A minibinder series against a CheY-like chemotaxis protein

The target was a CheY-like chemotaxis protein from Rhodobacterales, possibly a single domain of it, and the binder was a 71-residue minibinder.

Target sequence: MTHPDAYPIQNLMLIDDNSFDQMIYQRISQKSGMVGNLMQFTDATKALEHLADTGKVRPDLILLDINMPIMDGFEFLEAVTEKFGADMCPIVVMLTTSLNPKDELRAKGFSVVEDFLNKPLTKAHLEKLSELVNGHKKQVPFNDTAKAQTEQVVSK

Starting binder: SRGVRLLARALQEYAGVEKDDALFLARIYKALGPNPPDAFELAKRGIKAFVPDVSEAVVRKLFSLYREYFN

Structure prediction before any mutation:
Amino acid sequence: MTHPDAYPIQNLMLIDDNSFDQMIYQRISQKSGMVGNLMQFTDATKALEHLADTGKVRPDLILLDINMPIMDGFEFLEAVTEKFGADMCPIVVMLTTSLNPKDELRAKGFSVVEDFLNKPLTKAHLEKLSELVNGHKKQVPFNDTAKAQTEQVVSK
Amino acid sequence: SRGVRLLARALQEYAGVEKDDALFLARIYKALGPNPPDAFELAKRGIKAFVPDVSEAVVRKLFSLYREYFN
């Protein structure tokens, strides 16, 4: 039996208005065995509300589409950065159909954006993303006392 | 349905999609209806999620079968 904290990506948030892509994401995530908890939003304003609620689980990583109604991916990046500041935002990776190099340049102008990926989400993407999440966790100042790294330290 | 099973079979034979994934894809393609906007790009993205190296020729073949089976 694996512990929930053994997942390479413990909490993954997906923001994408396309229900077809969301169903694909769910299946790829489940089959990969790499994702502990998947949080799916077809409305970026609801994702922002989730992030603002201190009682809700905070994602390790956000996968974010650009073209969405009501609040698009760039508007979401502006809102989340304004509300939390770049240091307190979860890392963001764009996952989109856009092939416009101006979109990639604009997205990478936000410090919270670590990468820009084209749809579809694949297992290979999840492997890359797990490495990104693990690198980011090593830089986080507060440490989780219940994690496997704590067990390794105690062995001394 | 028969269209779902026929498309799932074609997904397995032409693209090498595993049986359960092929049934999954066929069901959600049927749910899109006969003429969704961007139908080809949705079909392409769906197949590539499971078979990233699938050729465009195979995708076009599967898309034509999708239209045949659900029209």
């Amino acid at each position: 039996m694996t512990h929930p904290d053994a997942y390479p990506i413990q909490n993954l948030m997906l923001i994408d208005d396309n229900s077809f892509d969301q169903m694909i994401y769910q299946r790829i995530s489940q089959k990969s065995g790499m994702v502990g908890n998947l949080m799916q939003f077809t409305d970026a304003t609801k994702a922002l509300e989730h992030l603002a609620d201190t009682g809700k689980v905070r994602p390790d990583l956000i996968l974010l589409d650009i073209n969405m109604p009501i609040m698009d991916g760039f508007e979401f990046l502006e809102a989340v950065t304004e509300k939390f500041g770049a240091d307190m935002c979860p890392i963001v990776v764009m996952l989109t159909t856009s092939l416009n190099p101006k979109d990639e340049l604009r997205a990478k102008g936000f410090s919270v954006v670590e990468d820009f990926l084209n749809k579809p989400l694949t297992k290979a993407h999840l492997e890359k993303l797990s490495e990104l999440v693990n690198g980011h966790k090593k830089q986080v100042p507060f440490n989780d006392t219940a994690k496997a790294q704590t067990e390794q330290v105690v062995s001394k | 349905s028969r269209g779902v099973r026929l498309l799932a079979r074609a997904l397995q034979e032409y693209a090498g999609v595993e049986k359960d994934d092929a049934l999954f894809l066929a069901r959600i393609y049927k749910a899109l209806g006969p003429n969704p906007p961007d139908a080809f790009e949705l079909a392409k993205r769906g197949i590539k999620a499971f078979v990233p190296d699938v050729s465009e020729a195979v995708v076009r073949k599967l898309f034509s079968l999708y239209r045949e089976y659900f029209n």

The site on the target combined a helical surface (F20, D21, M23, I24, Y25, R27, I28 and K31) with loop residues N18, T97 and K119 through T122. The binder faced it mainly with helices 2 and 3. All structures and binding outcomes here were computed, and none was measured. Each round made its swaps on the template, meaning the best design so far, and was judged against it.

1. P36A and L42Y in the binder strengthened predicted binding, and the pair became part of the template. On helix 3, L42 had rested against target F20; tyrosine kept that contact and reached target N18 with a hydrogen bond. Loop position 36 had no steady contact as either residue. The tyrosine offered the visible explanation, but the two effects could not be separated.

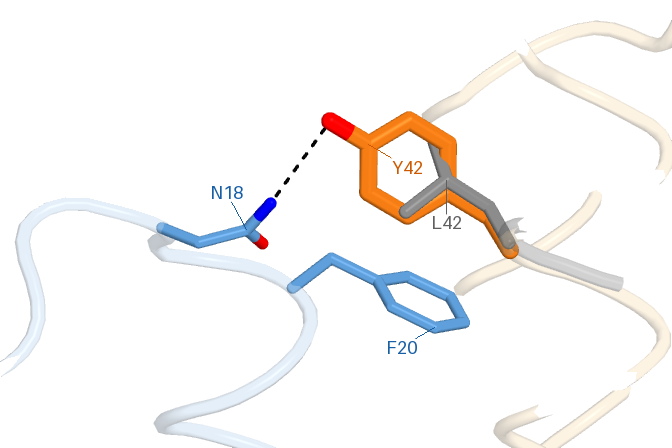
L42Y beside target N18 and F20, with the old side chain in gray, the new one in orange and target residues in blue. The close-ups each come from a single predicted structure, whose polar contacts are dashed; the discussion ignores those that don't recur across predictions.

2. Introduced into the template, D21A and L32V produced a large loss in predicted binding, and the complex could not be modelled with confidence. Binder D21 had formed salt bridges with target R27 and K31, whereas L32 had no steady contact in this template. Losing the carboxylate was therefore the likelier cause.

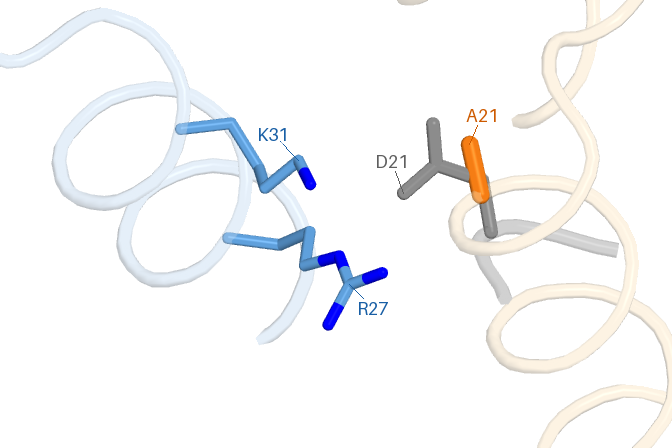
Binder D21A with target R27 and K31.

3. With I28Q and Y42L included, the binder was predicted to outbind the template, and both swaps were carried forward. On helix 2, glutamine lay against target F20 and M23 as isoleucine had. Returning to L42 gave up the hydrogen bond to target N18 but kept F20, which binder L32 also touched again. A better fit around that ring was plausible, though neither swap could take sole credit.

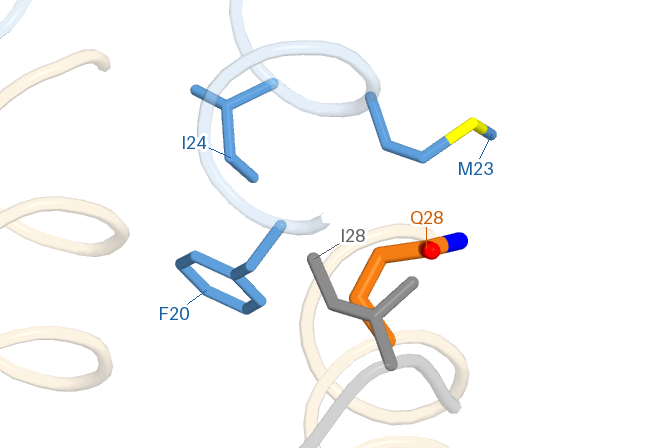
Binder I28Q with target F20, M23 and I24.

4. For this binder, F24V greatly hindered predicted binding. The helix 2 phenylalanine had lain across target I24 and R27, while valine reached only M23. Binder D20 lost its backbone hydrogen bond to target R27, and binder L32 left target F20. Although binder R45 gained target P120, the smaller side chain seemed to unseat helix 2.

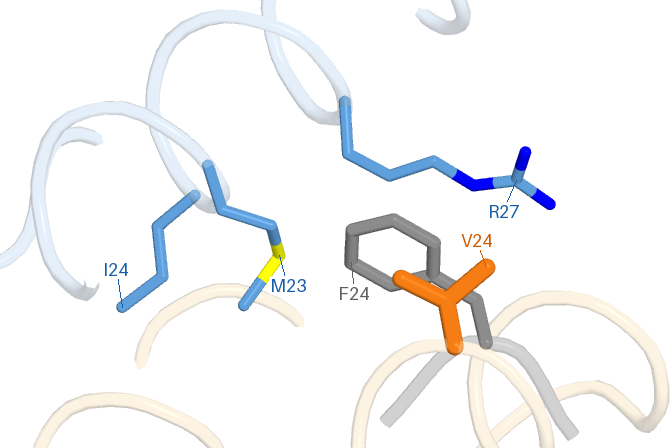
F24V with target M23, I24 and R27.

5. Basically, D20L and F50W pushed predicted binding far downward. Leucine preserved the backbone hydrogen bond to target R27. Tryptophan kept the contacts of F50 with target R27 and I28 and added I24, but binder F24 lost its own hold on I24. The larger ring may have crowded F24, although removing an acid near target R27 could also have mattered.

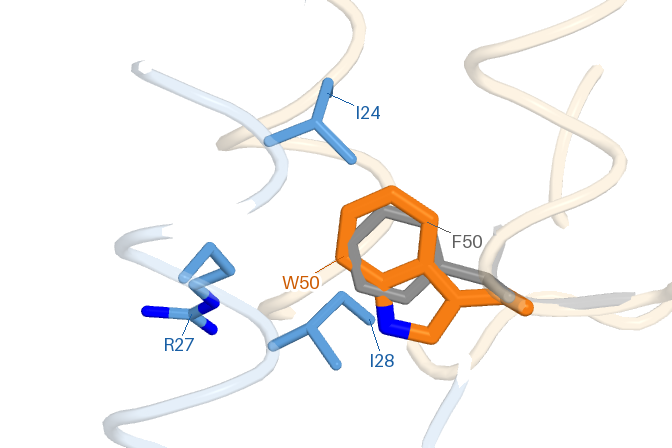
F50W with target I24, R27 and I28.

6. L32Y in the binder weakened predicted binding. Leucine had leaned on target F20, and tyrosine found no lasting contact. Its longer, more rigid side chain probably fitted that space poorly.

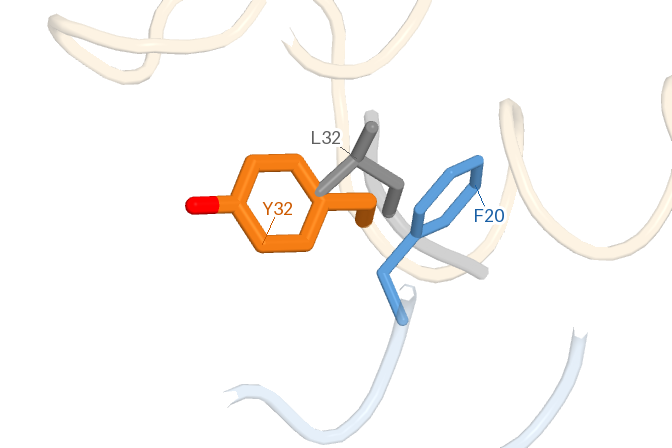
L32Y with target F20.

7. Placed in the template, F24L produced a large drop in computed binding. Leucine held target R27 but missed I24. As with valine, binder D20 lost its hydrogen bond and binder L32 came away from target F20. Hydrophobicity alone was apparently no substitute for the broad, flat ring.

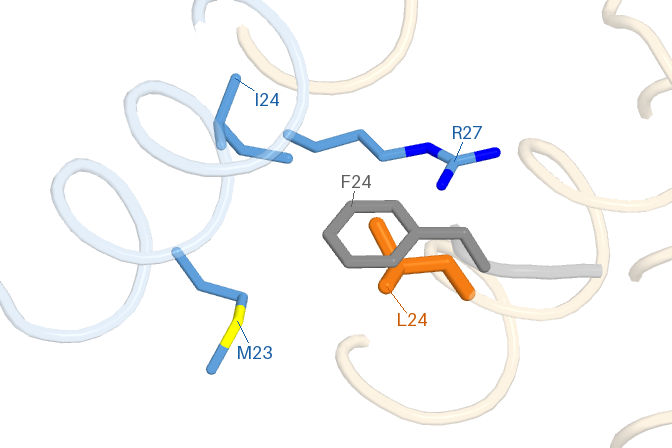
F24L with target M23, I24 and R27.

8. Carrying E18D and F24G, the binder was expected to fall far short of the template, and no reliable placement emerged. Glycine removed the ring that had covered target I24 and R27, while aspartate shortened the loop side chain that had paired with target K31. The earlier swaps at position 24 made glycine the main suspect.

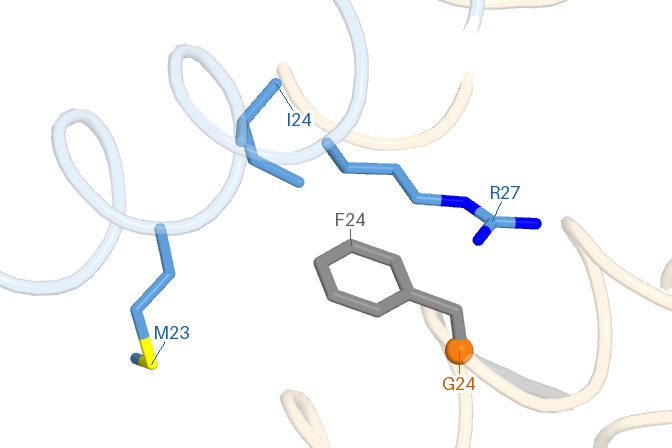
F24G with target M23, I24 and R27.

9. For this binder, L25I was about neutral for predicted binding and was not kept. Leucine had only grazed target I24, and isoleucine made no steady contact, so there was probably little to lose.

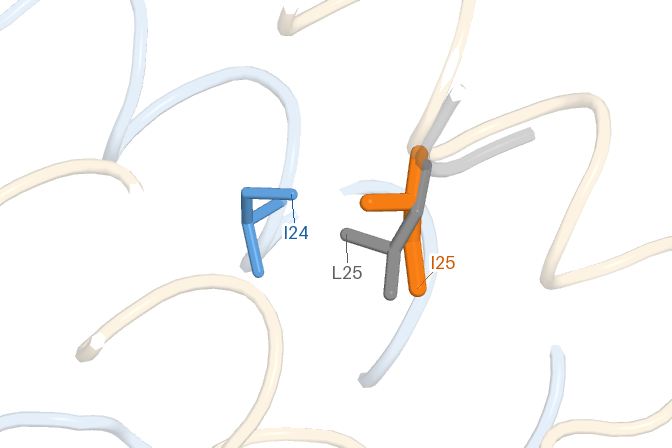
L25I with target I24.

10. Together, L42Y and A43L moved predicted binding essentially nowhere, and the template stood. Tyrosine again touched target F20 and hydrogen-bonded to N18, while position 43 had no steady contact before or after. Binder R45 no longer sat close to the like charge of target K119, but binder L32 lost target F20. These gains and losses may have cancelled.

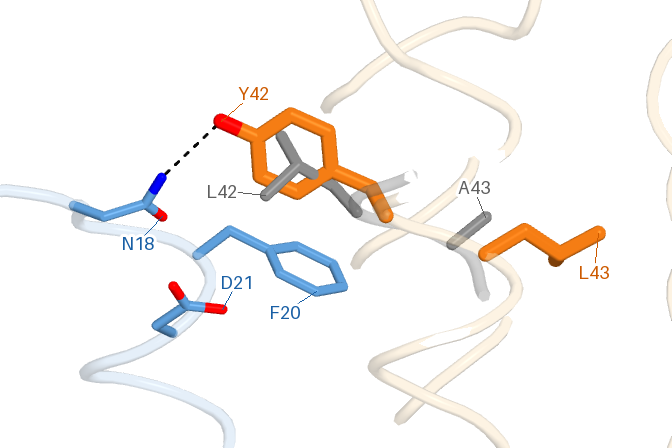
L42Y and A43L with target N18, F20 and D21.

11. F24E and Y29W in the binder sharply weakened predicted binding, leaving no trustworthy model of the complex. Glutamate might have complemented target R27, but it put a charge where the ring had covered nonpolar I24. Any further cost of enlarging Y29, which had touched target F20, could not be separated out.

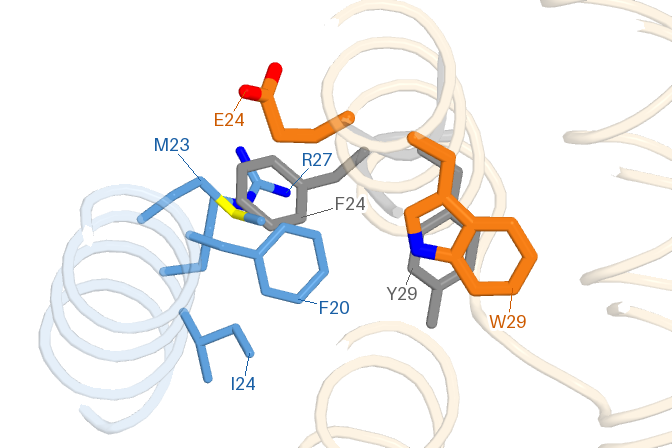
F24E and Y29W with target F20, M23, I24 and R27.

12. Added to the template, Q28L and L42D produced a loss in modelled binding. L28 retained target F20 and M23 and added I24. D42 stayed against target F20 and hydrogen-bonded to N18, but brought its negative charge close to target D21. That repulsion, with the cost of shielding a carboxylate from water, plausibly outweighed the new contacts.

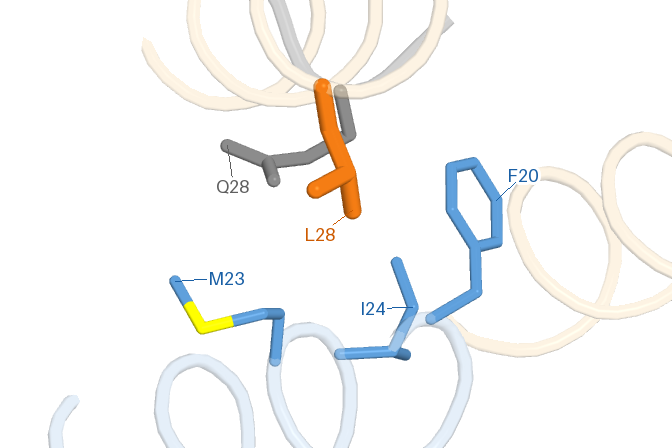
Q28L with target F20, M23 and I24.

13. With L42V and R45K present, the binder was predicted to underperform the template by a wide margin, and its position on the target became uncertain. Binder R45 had formed a salt bridge with target D21 and lain along T97 and K119. Lysine kept the charge without the flat guanidinium group, and valine had less reach toward target F20. Either change could have been responsible.

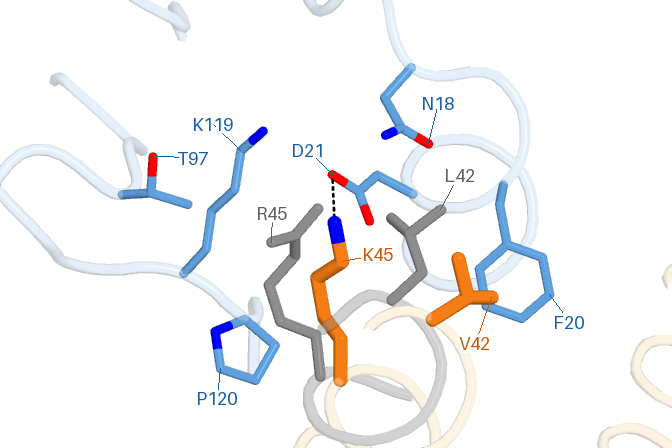
R45K and L42V with target N18, F20, D21, T97, K119 and P120.

14. For this binder, Y29M helped predicted binding, and it joined the template. Methionine met target F20 as tyrosine had, and neighbouring binder Q28 now reached target I24. The slimmer, flexible side chain may have let helix 2 settle more snugly.

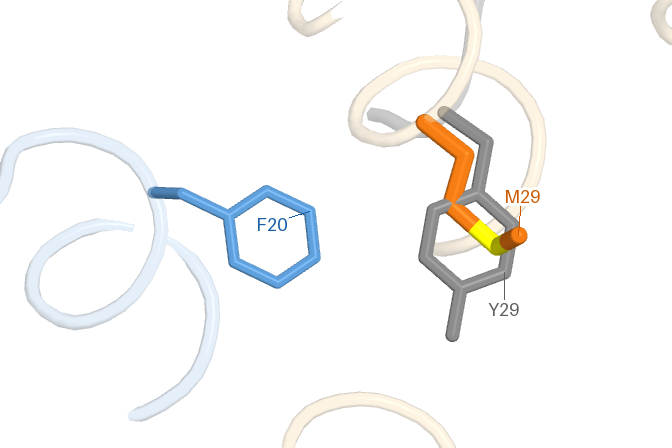
Y29M with target F20.

15. In short, L42I and A49G pushed predicted binding downward. Isoleucine kept the contact with target F20. Binder A49 had nestled against target I28 and P120, whereas glycine merely brushed those residues and L121. The missing methyl group and glycine's poor helix propensity were the likelier causes, though neither swap was tested alone.

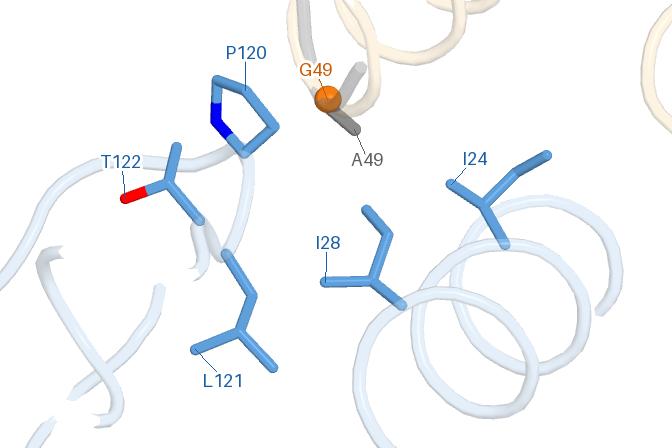
A49G with target I24, I28, P120, L121 and T122.

16. Q28V in the binder left predicted binding about as it was, so glutamine stayed. Valine retained target F20 and M23 and lost I24. This suggested that neither the amide nor that contact was essential, and that the contact alone did not explain round 14.

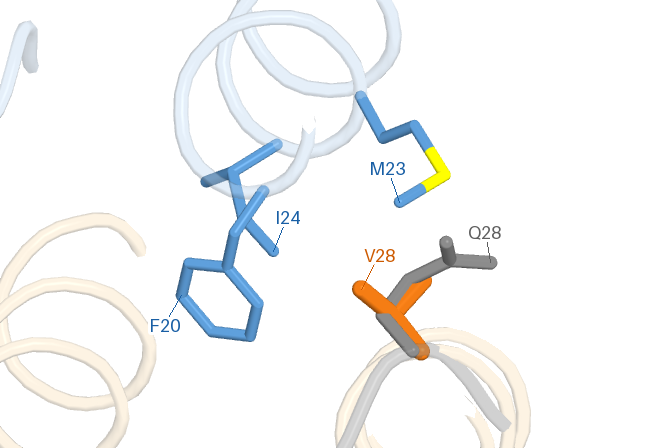
Q28V with target F20, M23 and I24.

17. Introduced into the template, R45H and F50L produced a steep loss in predicted binding. Histidine touched target K119 and P120 but gave up T97 and the salt bridge to target D21. Leucine kept target I28 while losing I24 and R27. Helix 3 thus lost both a charge pair and aromatic coverage, and both may have contributed.

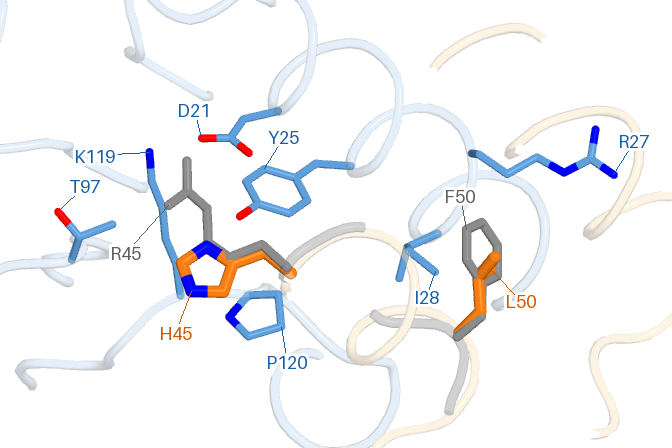
R45H and F50L with target D21, Y25, R27, I28, T97, K119 and P120.

The best design overall came from round 14 and differed from the start by I28Q, Y29M and P36A. It ranked far above the start in predicted binding, with a confidently modelled interface.

Final binder: SRGVRLLARALQEYAGVEKDDALFLARQMKALGPNAPDAFELAKRGIKAFVPDVSEAVVRKLFSLYREYFN

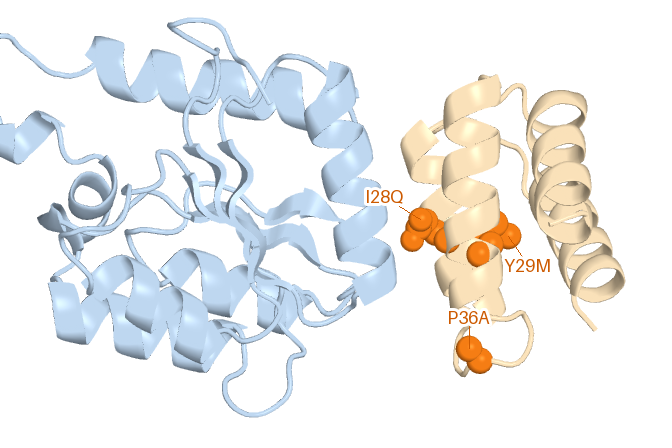
The whole final complex, with the target in pale blue, the binder in pale orange and side chains that differ from the start as orange spheres.

Against this target, the predictions favored a nonpolar core bordered by complementary charges. Binder F24 and F50 covered target I24 and R27. The evidence was clearest for F24, where smaller aliphatic residues were very costly; F50 was changed only alongside other swaps. Around target F20, the predictions favored methionine over tyrosine at binder position 29 and leucine over tyrosine at 32, with leucine retained at 42 and either glutamine or valine acceptable at 28. The small A49 fitted against target I28 and P120.

At the edges, the favored design kept binder E18 and D21 opposite the basic patch of target R27 and K31, the backbone hydrogen bond from binder D20 to target R27, and binder R45 opposite target D21. The models argued most firmly against giving up the ring at 24. On the less direct evidence of paired swaps, they also argued against trimming those charged side chains, resizing F50, or placing glycine at 49 or an acid at 42.